Designing a minibinder against NifX

The surface this binder covers on NifX, a nitrogen fixation protein from Frankiaceae, is built from helices, strands and neighboring loops. It presents aliphatic and aromatic side chains interspersed with prolines and lysines.

Target sequence: MLKIAFATGDGSAVDQHFGWCRRFDVYEVGPQGYRLYETRELGPAEEDEEDKIASRLAAVTDCAILNVSDIGGTAAAKVIKAQIYPMKVAKGTAIDGLLTKFVDVLAGSPPPWLRKILRAHSPQEAPAWTPATTGSSASDSATSTPTTMGGTA

The binder has 84 residues and starts from this sequence: SPQAERDAYVREILDYLEEVLDELDAYGKEFAKARIAELRRRVREVREAGRANGGRFTQSMLDRAVQLHADVMELFEKVVLGLN

The two are predicted to dock like this:
């Protein structure tokens, strides 16, 4: 499952600039479909540019892909550095249409760079302690009850 | 410093875009070959502009890198999603 954020005023369309966005709808998206994970509301944008970028970035830090109608150069750079993939889409683009496209990509053969982003956002795949590369026994990575890690097969 | 942060952001973006362009190129789509080559040239031009500026990137160069990211994403939609 992949978390994808949408900058939206009413939950139906992407229509918000990243730096002024008051709401992100976050969906979990996989090859079998999608579901709303969380609606994240923010206060008015801070006066300071760095502060409003930081607060918006914090609201989407667990997402792999971010859909906005506009984003400034500094904000985009910080989002990309956080390994979040910003997509600028036409204002008013329907969220359910975008979700269908993402499901189709994930159901097919996603490109290696998209798989790399997905692995970076997986709790099981985030640590660099895979048994084969660290010299540790493979049995050390066998956690019997990782319910919060459902996509880690 | 603000300058050091901008330099790091531009380098990170350009490195990322080269990786994405390599992957898009590997799809082998003939219709995308010329666009991929153009985008690679533009990435190299931003790197050279930074080198010519003492290893420092201006706000204009950051804006160019962000525009390149948008253009690469547009190509991603056509190559990976099959939308023409």
């Amino acid at each position: 499952m992949l978390k994808i954020a949408f900058a939206t005023g009413d939950g139906s369309a992407v229509d918000q600039h990243f730096g002024w966005c008051r709401r992100f709808d976050v969906y979990e998206v996989g090859p079998q479909g999608y579901r709303l994970y969380e609606t994240r509301e923010l206060g008015p944008a801070e006066e300071d540019e760095e502060d409003k970028i930081a607060s918006r970035l914090a609201a989407v830090t667990d997402c792999a892909i971010l859909n906005v109608s506009d984003i400034g150069g500094t904000a985009a750079a910080k989002v990309i550095k956080a390994q979040i993939y910003p997509m600028k889409v036409a204002k008013g683009t329907a969220i359910d249409g975008l979700l269908t496209k993402f499901v189709d990509v994930l159901a097919g053969s996603p490109p290696p760079w998209l798989r790399k982003i997905l692995r970076a956002h997986s709790p099981q795949e985030a640590p660099a302690w895979t048994p084969a590369t660290t010299g540790s026994s493979a049995s050390d990575s066998a956690t019997s009850t990782p319910t919060t890690m459902g996509g880690t097969a | 410093s603000p300058q050091a942060e901008r330099d790091a952001y531009v380098r990170e973006i350009l490195d990322y875009l080269e990786e994405v362009l390599d992957e898009l190129d590997a799809y082998g789509k003939e219709f995308a070959k010329a666009r991929i080559a153009e985008l690679r040239r533009r990435v190299r031009e931003v790197r050279e502009a930074g080198r010519a500026n003492g290893g420092r990137f201006t706000q204009s160069m950051l804006d160019r890198a962000v525009q390149l990211h948008a253009d690469v994403m547009e190509l991603f939609e056509k190559v990976v999603l099959g939308l023409n």

All structures and binding effects here come from computation, with none measured at the bench. Each round makes one or more mutations in the binder and compares the variant with the parent sequence, meaning the best design so far. The starting design has no reliably predicted position on the target.

1. Does changing leucine 81 to phenylalanine loosen the binder's hold on the target? No, the predicted hold is about the same. Position 81 lies in the binder's helix 3, and the binder cannot be placed reliably with either side chain, so there are no contacts to compare. Leu81 stays.

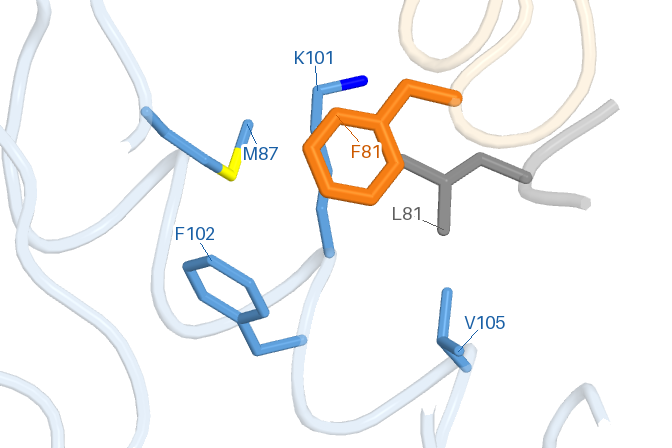
Leucine 81 to phenylalanine, with the old side chain in gray, the new one in orange, and target Met87, Lys101, Phe102 and Val105 in blue. Each close-up shows one of several predicted models, with close polar atoms joined by dashes; the text follows the consensus of the predictions, so the two can differ.

2. Is the glutamate 23 to leucine variant predicted to improve on the parent sequence? No, it is a step backward. The mutation replaces a charged side chain in helix 1 with a hydrophobic one, but neither version has a dependable binding arrangement, so contacts cannot explain the decline. Glu23 is retained.

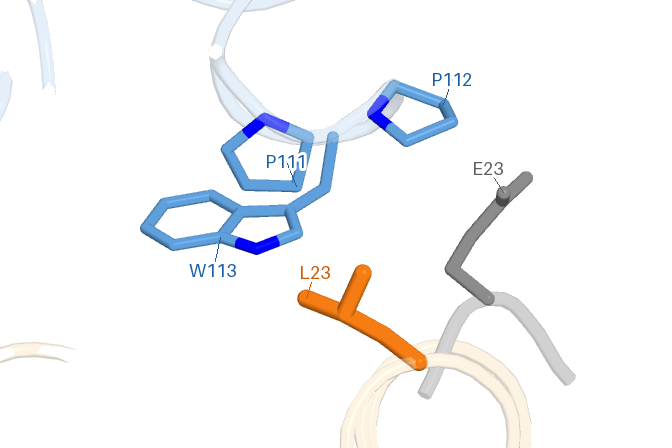
Glutamate 23 to leucine, shown with target Pro111, Pro112 and Trp113.

3. What is the verdict on methionine 73 to phenylalanine? Neutral, by prediction. Exchanging a flexible side chain in helix 3 for a rigid ring leaves the binder's placement as uncertain as before, which says little about what this position prefers. The parent sequence is unchanged.

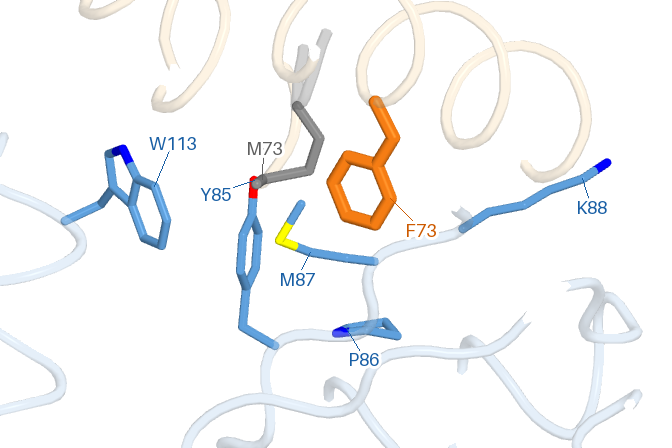
Methionine 73 to phenylalanine, shown with target Tyr85, Pro86, Met87, Lys88 and Trp113.

4. Would tyrosine 9 to phenylalanine be a gain or a loss for binding? A large predicted gain. The binder now takes up a well-defined position, with Phe9 in helix 1 resting against Ile80 and Lys81 of a target helix. The mutation removes only a hydroxyl group. A likely explanation is that isoleucine and the hydrocarbon stem of lysine suit a nonpolar ring, whereas a hydroxyl would be buried without a partner. Phe9 is carried forward.

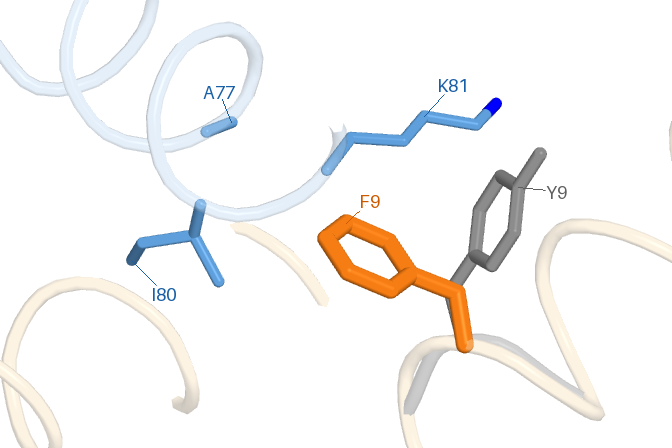
Tyrosine 9 to phenylalanine, shown with target Ala77, Ile80 and Lys81.

5. Does phenylalanine 76 to tyrosine weaken the hold on the target? Yes, the predicted hold is greatly reduced. Phe76 in helix 3 lies against target Pro111 and Trp113, and with tyrosine there the binder no longer docks convincingly. The added hydroxyl probably crowds this nonpolar patch or loses its surrounding water without compensation. Phe76 stays.

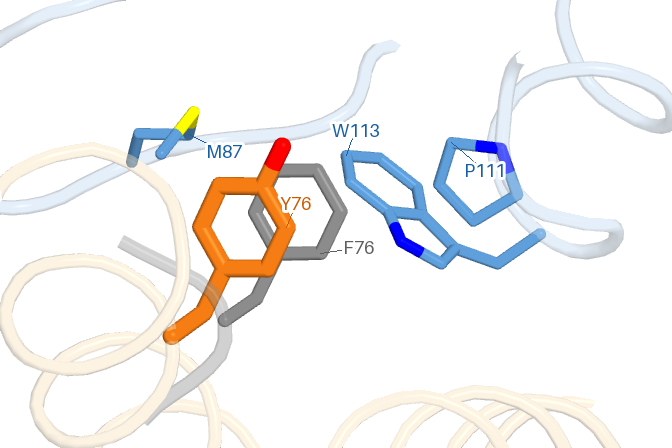
Phenylalanine 76 to tyrosine, shown with target Met87, Pro111 and Trp113.

6. Is glutamate 12 to arginine expected to be an improvement on the parent sequence? Yes, it is a predicted improvement. Glu12 in helix 1 only grazes target Gln83, while Arg12 forms hydrogen bonds to the backbone of target Ile80 and Lys81. Binder Ile13 also comes to rest on Ile80. Arginine can donate hydrogen bonds to carbonyls near the end of a helix, which glutamate cannot, and this may account for the benefit. Arg12 joins the parent sequence.

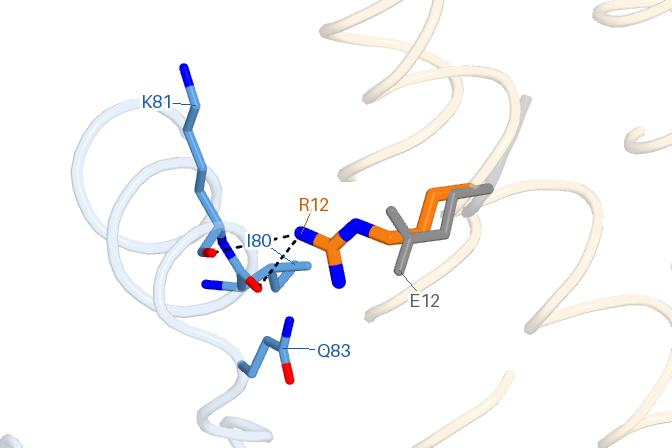
Glutamate 12 to arginine, shown with target Ile80, Lys81 and Gln83.

7. What is the verdict on methionine 73 to valine? Detrimental to predicted binding. Met73 reaches target Trp113, whereas Val73 touches target Met87 instead. Valine may be too short to cover the tryptophan ring, and its branching close to the backbone is also less favorable in a helix. Met73 is kept.

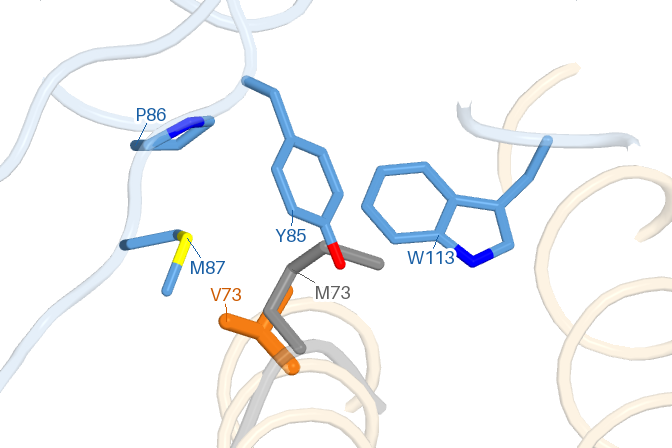
Methionine 73 to valine, shown with target Tyr85, Pro86, Met87 and Trp113.

8. Would histidine 69 to methionine, together with phenylalanine 76 to leucine, be a gain or a loss? A large loss in computed binding. In the parent sequence, His69 meets target Ile80, and Phe76 meets target Met87 and Trp113. With both helix 3 rings replaced, the binder has no trustworthy placement. Losing their flat packing surfaces may be the cause, but the two effects cannot be separated here. Neither mutation is kept.

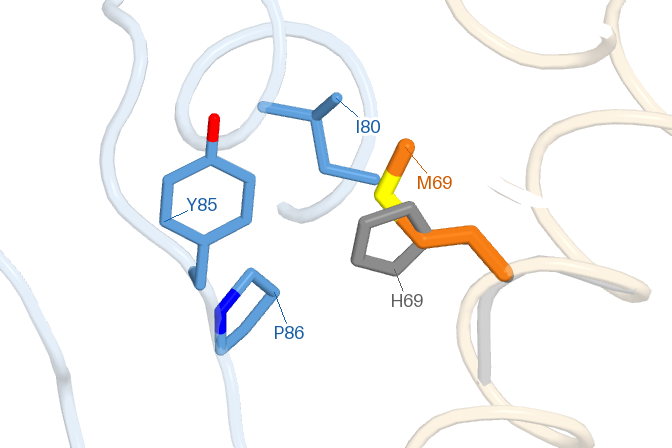
Histidine 69 to methionine, shown with target Ile80, Tyr85 and Pro86.

9. Do phenylalanine 9 to tyrosine and leucine 83 to glutamine together reduce the binder's hold? Yes, the modelled hold falls sharply. Beforehand, Phe9 sits against target Ala77, Ile80 and Lys81, and Leu83, in the binder's terminal loop, against target Leu98 and Lys101. Afterward the binding arrangement is uncertain. Both mutations add polarity at packing sites. Round 4 makes the restored hydroxyl a strong suspect, although glutamine may contribute. The parent sequence stands.

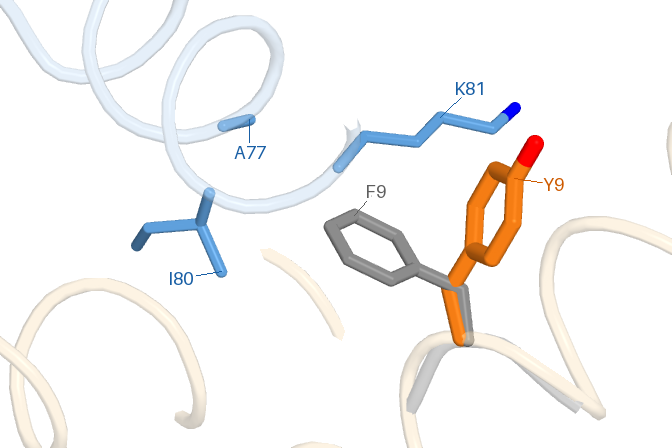
Phenylalanine 9 to tyrosine, shown with target Ala77, Ile80 and Lys81.

10. Is a variant with tyrosine 16 to phenylalanine and alanine 70 to leucine predicted to surpass the parent sequence? Yes, it is an improvement. Position 16 in helix 1 contacts target Tyr85 and Trp113 with either ring. Ala70 in helix 3 has no lasting contact, but Leu70 nestles among target Ile71, Ala76, Pro86 and Lys88. Elsewhere, binder Met73 gains target Met87 and binder Phe76 gains target Pro111, while Arg12 loses its hydrogen bond to the target's Lys81 backbone. Leucine plausibly fills space that alanine leaves empty, though neither mutation is tested alone. Both are carried forward.

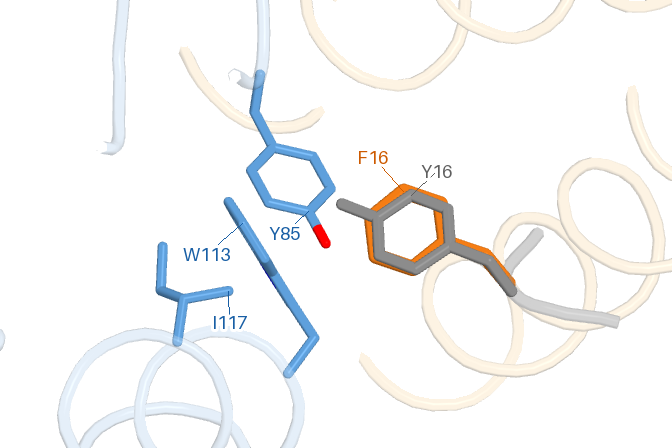
Tyrosine 16 to phenylalanine, shown with target Tyr85, Trp113 and Ile117.

11. What is the verdict on valine 80 to tryptophan? Neutral for predicted binding. Val80 in helix 3 touches target Val105, while the much larger Trp80 lies against Pro110 and Pro111 in a target loop. One nonpolar contact seems to be traded for another of similar value. Val80 remains.

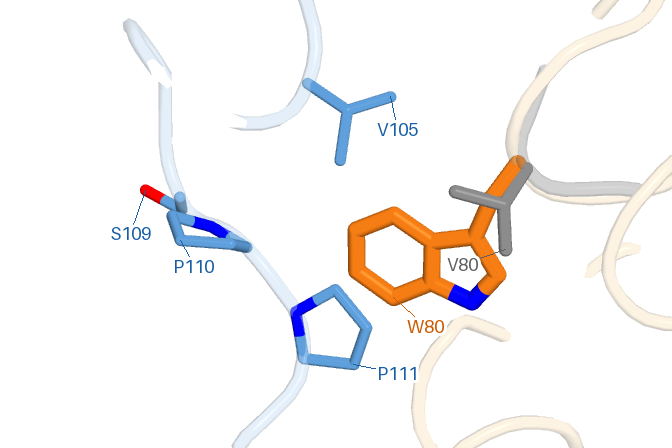
Valine 80 to tryptophan, shown with target Val105, Ser109, Pro110 and Pro111.

12. Would glutamate 19 to arginine be a gain or a loss for binding? Neither one, according to the prediction. Glu19 in helix 1 forms a salt bridge with target Lys116, and Arg19 finds no stable partner. Binder Met73 also loses touch with target Met87. The salt bridge apparently adds little, perhaps because water competes for both charges. Glu19 stays.

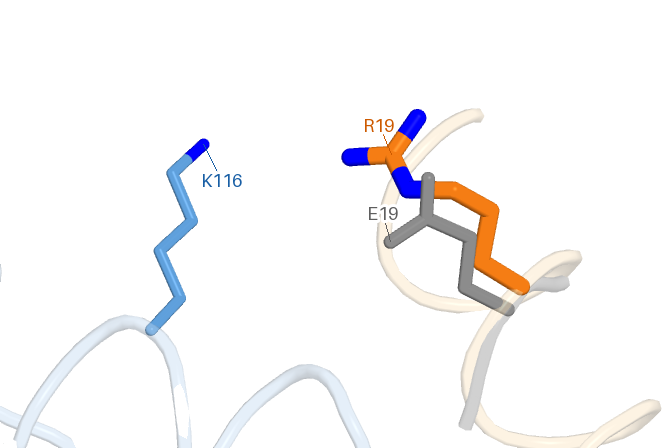
Glutamate 19 to arginine, shown with target Lys116.

13. Does tyrosine 27 to valine lessen the hold on the target? No, the computed hold is essentially unaffected. Tyr27 in helix 1 only brushes target Ser109 and Pro111, and Val27 makes no persistent contact. The contact between binder Met73 and target Met87 again drops out. Position 27 appears too peripheral for its ring to matter much, and the parent sequence keeps Tyr27.

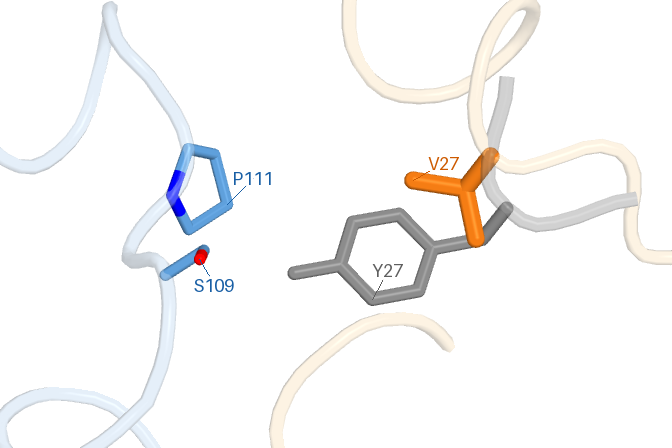
Tyrosine 27 to valine, shown with target Ser109 and Pro111.

14. Is phenylalanine 16 to methionine, combined with phenylalanine 76 to leucine, predicted to improve on the parent sequence? No, the two designs are roughly equal. Met16 keeps target Tyr85 but loses Trp113, while Leu76 keeps target Trp113 but loses Met87 and Pro111. Binder Met73 picks up target Tyr85, so repacking may offset the losses. Leucine is thus tolerated at 76 in this setting, which casts suspicion on the His69 mutation in round 8, although that parent sequence differs. Neither mutation is adopted.

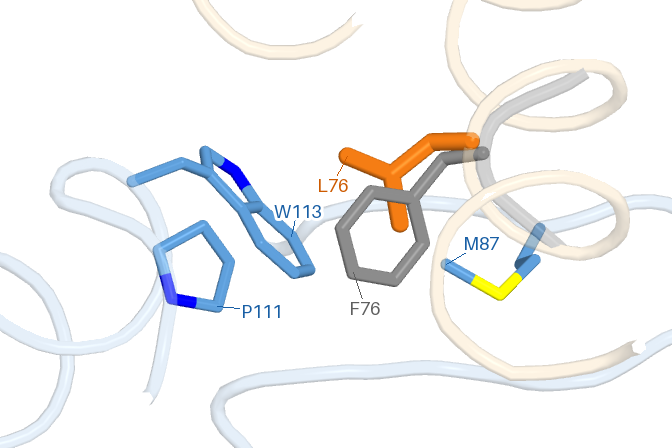
Phenylalanine 76 to leucine, shown with target Met87, Pro111 and Trp113.

15. What is the verdict on methionine 73 to leucine? Neutral, as modelled. Leu73 gives up target Met87, adds Tyr85 and Pro86, and preserves the contact with Trp113. Binder Glu23 also gains target Pro111. Since valine loses Trp113 and fares worse in round 7, reaching that ring may be what counts here. Met73 is retained.

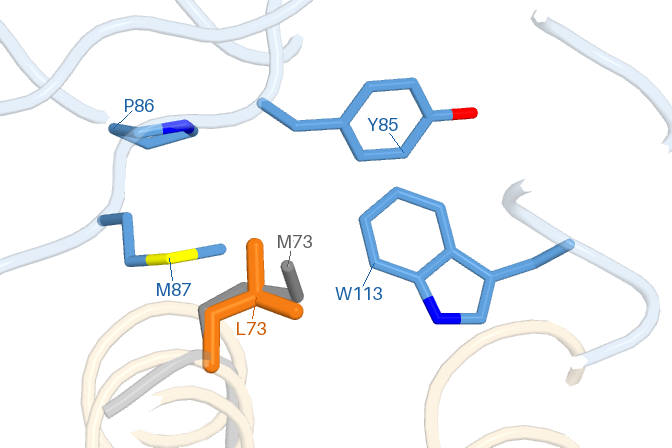
Methionine 73 to leucine, shown with target Tyr85, Pro86, Met87 and Trp113.

16. Would glutamate 5 to aspartate, along with glutamate 23 to methionine, be a gain or a loss? Neither, with predicted binding about level. Both sit in helix 1, where position 5 has no regular target contact in either form. Glu23 lies against target Pro112 and Trp113 and hydrogen-bonds to the Trp113 backbone, whereas Met23 leans on target Pro111. New nonpolar packing may compensate for the lost bond, though leucine's poorer result in round 2 warns against assuming that any hydrophobic residue will do. The parent sequence is unchanged.

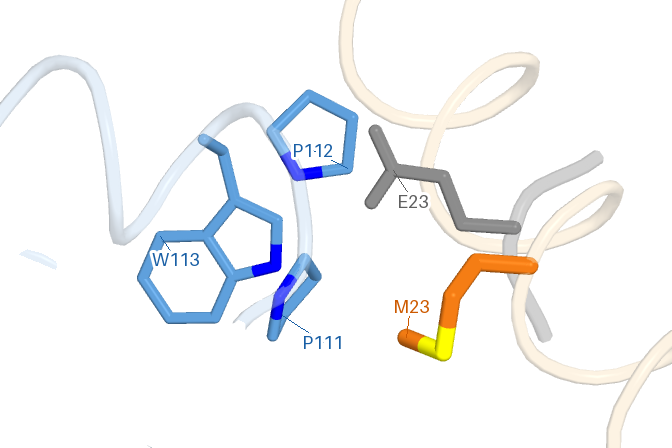
Glutamate 23 to methionine, shown with target Pro111, Pro112 and Trp113.

The best design overall is the round 10 variant, which ranks far above the start and has a confidently predicted interface. It carries tyrosine 9 to phenylalanine, glutamate 12 to arginine, tyrosine 16 to phenylalanine and alanine 70 to leucine.

Its sequence is: SPQAERDAFVRRILDFLEEVLDELDAYGKEFAKARIAELRRRVREVREAGRANGGRFTQSMLDRAVQLHLDVMELFEKVVLGLN

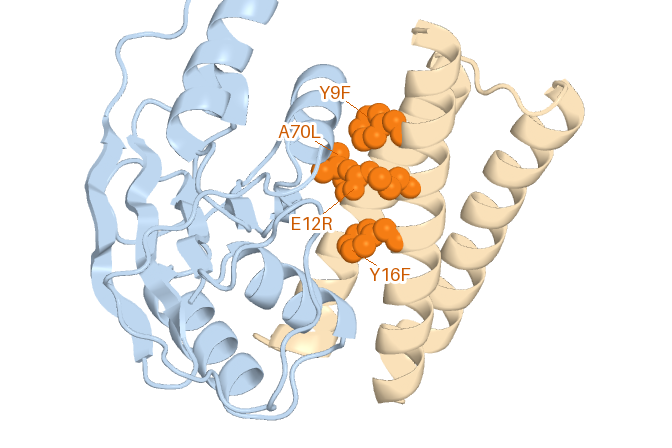
The whole final complex, with the target in pale blue, the binder in pale orange, and side chains that differ from the start as orange spheres.

The predictions favor a largely hydrophobic face formed by binder helices 1 and 3. On helix 1, Phe9 and Ile13 cover target Ile80, while Phe16, Val20 and Glu23 gather around target Trp113. Arginine is preferred to glutamate at 12, although its backbone hydrogen bonds are not a steady feature of the final interface.

On helix 3, the favored design has Val66 against target Ala76 and Ala77, His69 against Ile80 and Tyr85, and a bulky aliphatic side chain at 70, whose benefit is seen only alongside Phe16. Position 73 does best with a nonpolar residue that reaches target Trp113, such as methionine or leucine. Position 76 suits phenylalanine, with leucine tolerated alongside Met16. Binder Glu77 meets target Met87 and Val89, and binder Val80 and Leu81 extend the face to the target helix bearing Val105.

The predictions argue against tyrosine at 9 or 76, valine at 73, and the paired replacement of His69 and Phe76 with methionine and leucine. Leucine at 23 is also disfavored, at least in the starting design. The mutations tried at 5, 19, 27 and 80 make little difference to expected binding, so the close fit of nonpolar side chains around target Ile80 and Trp113 appears to matter most.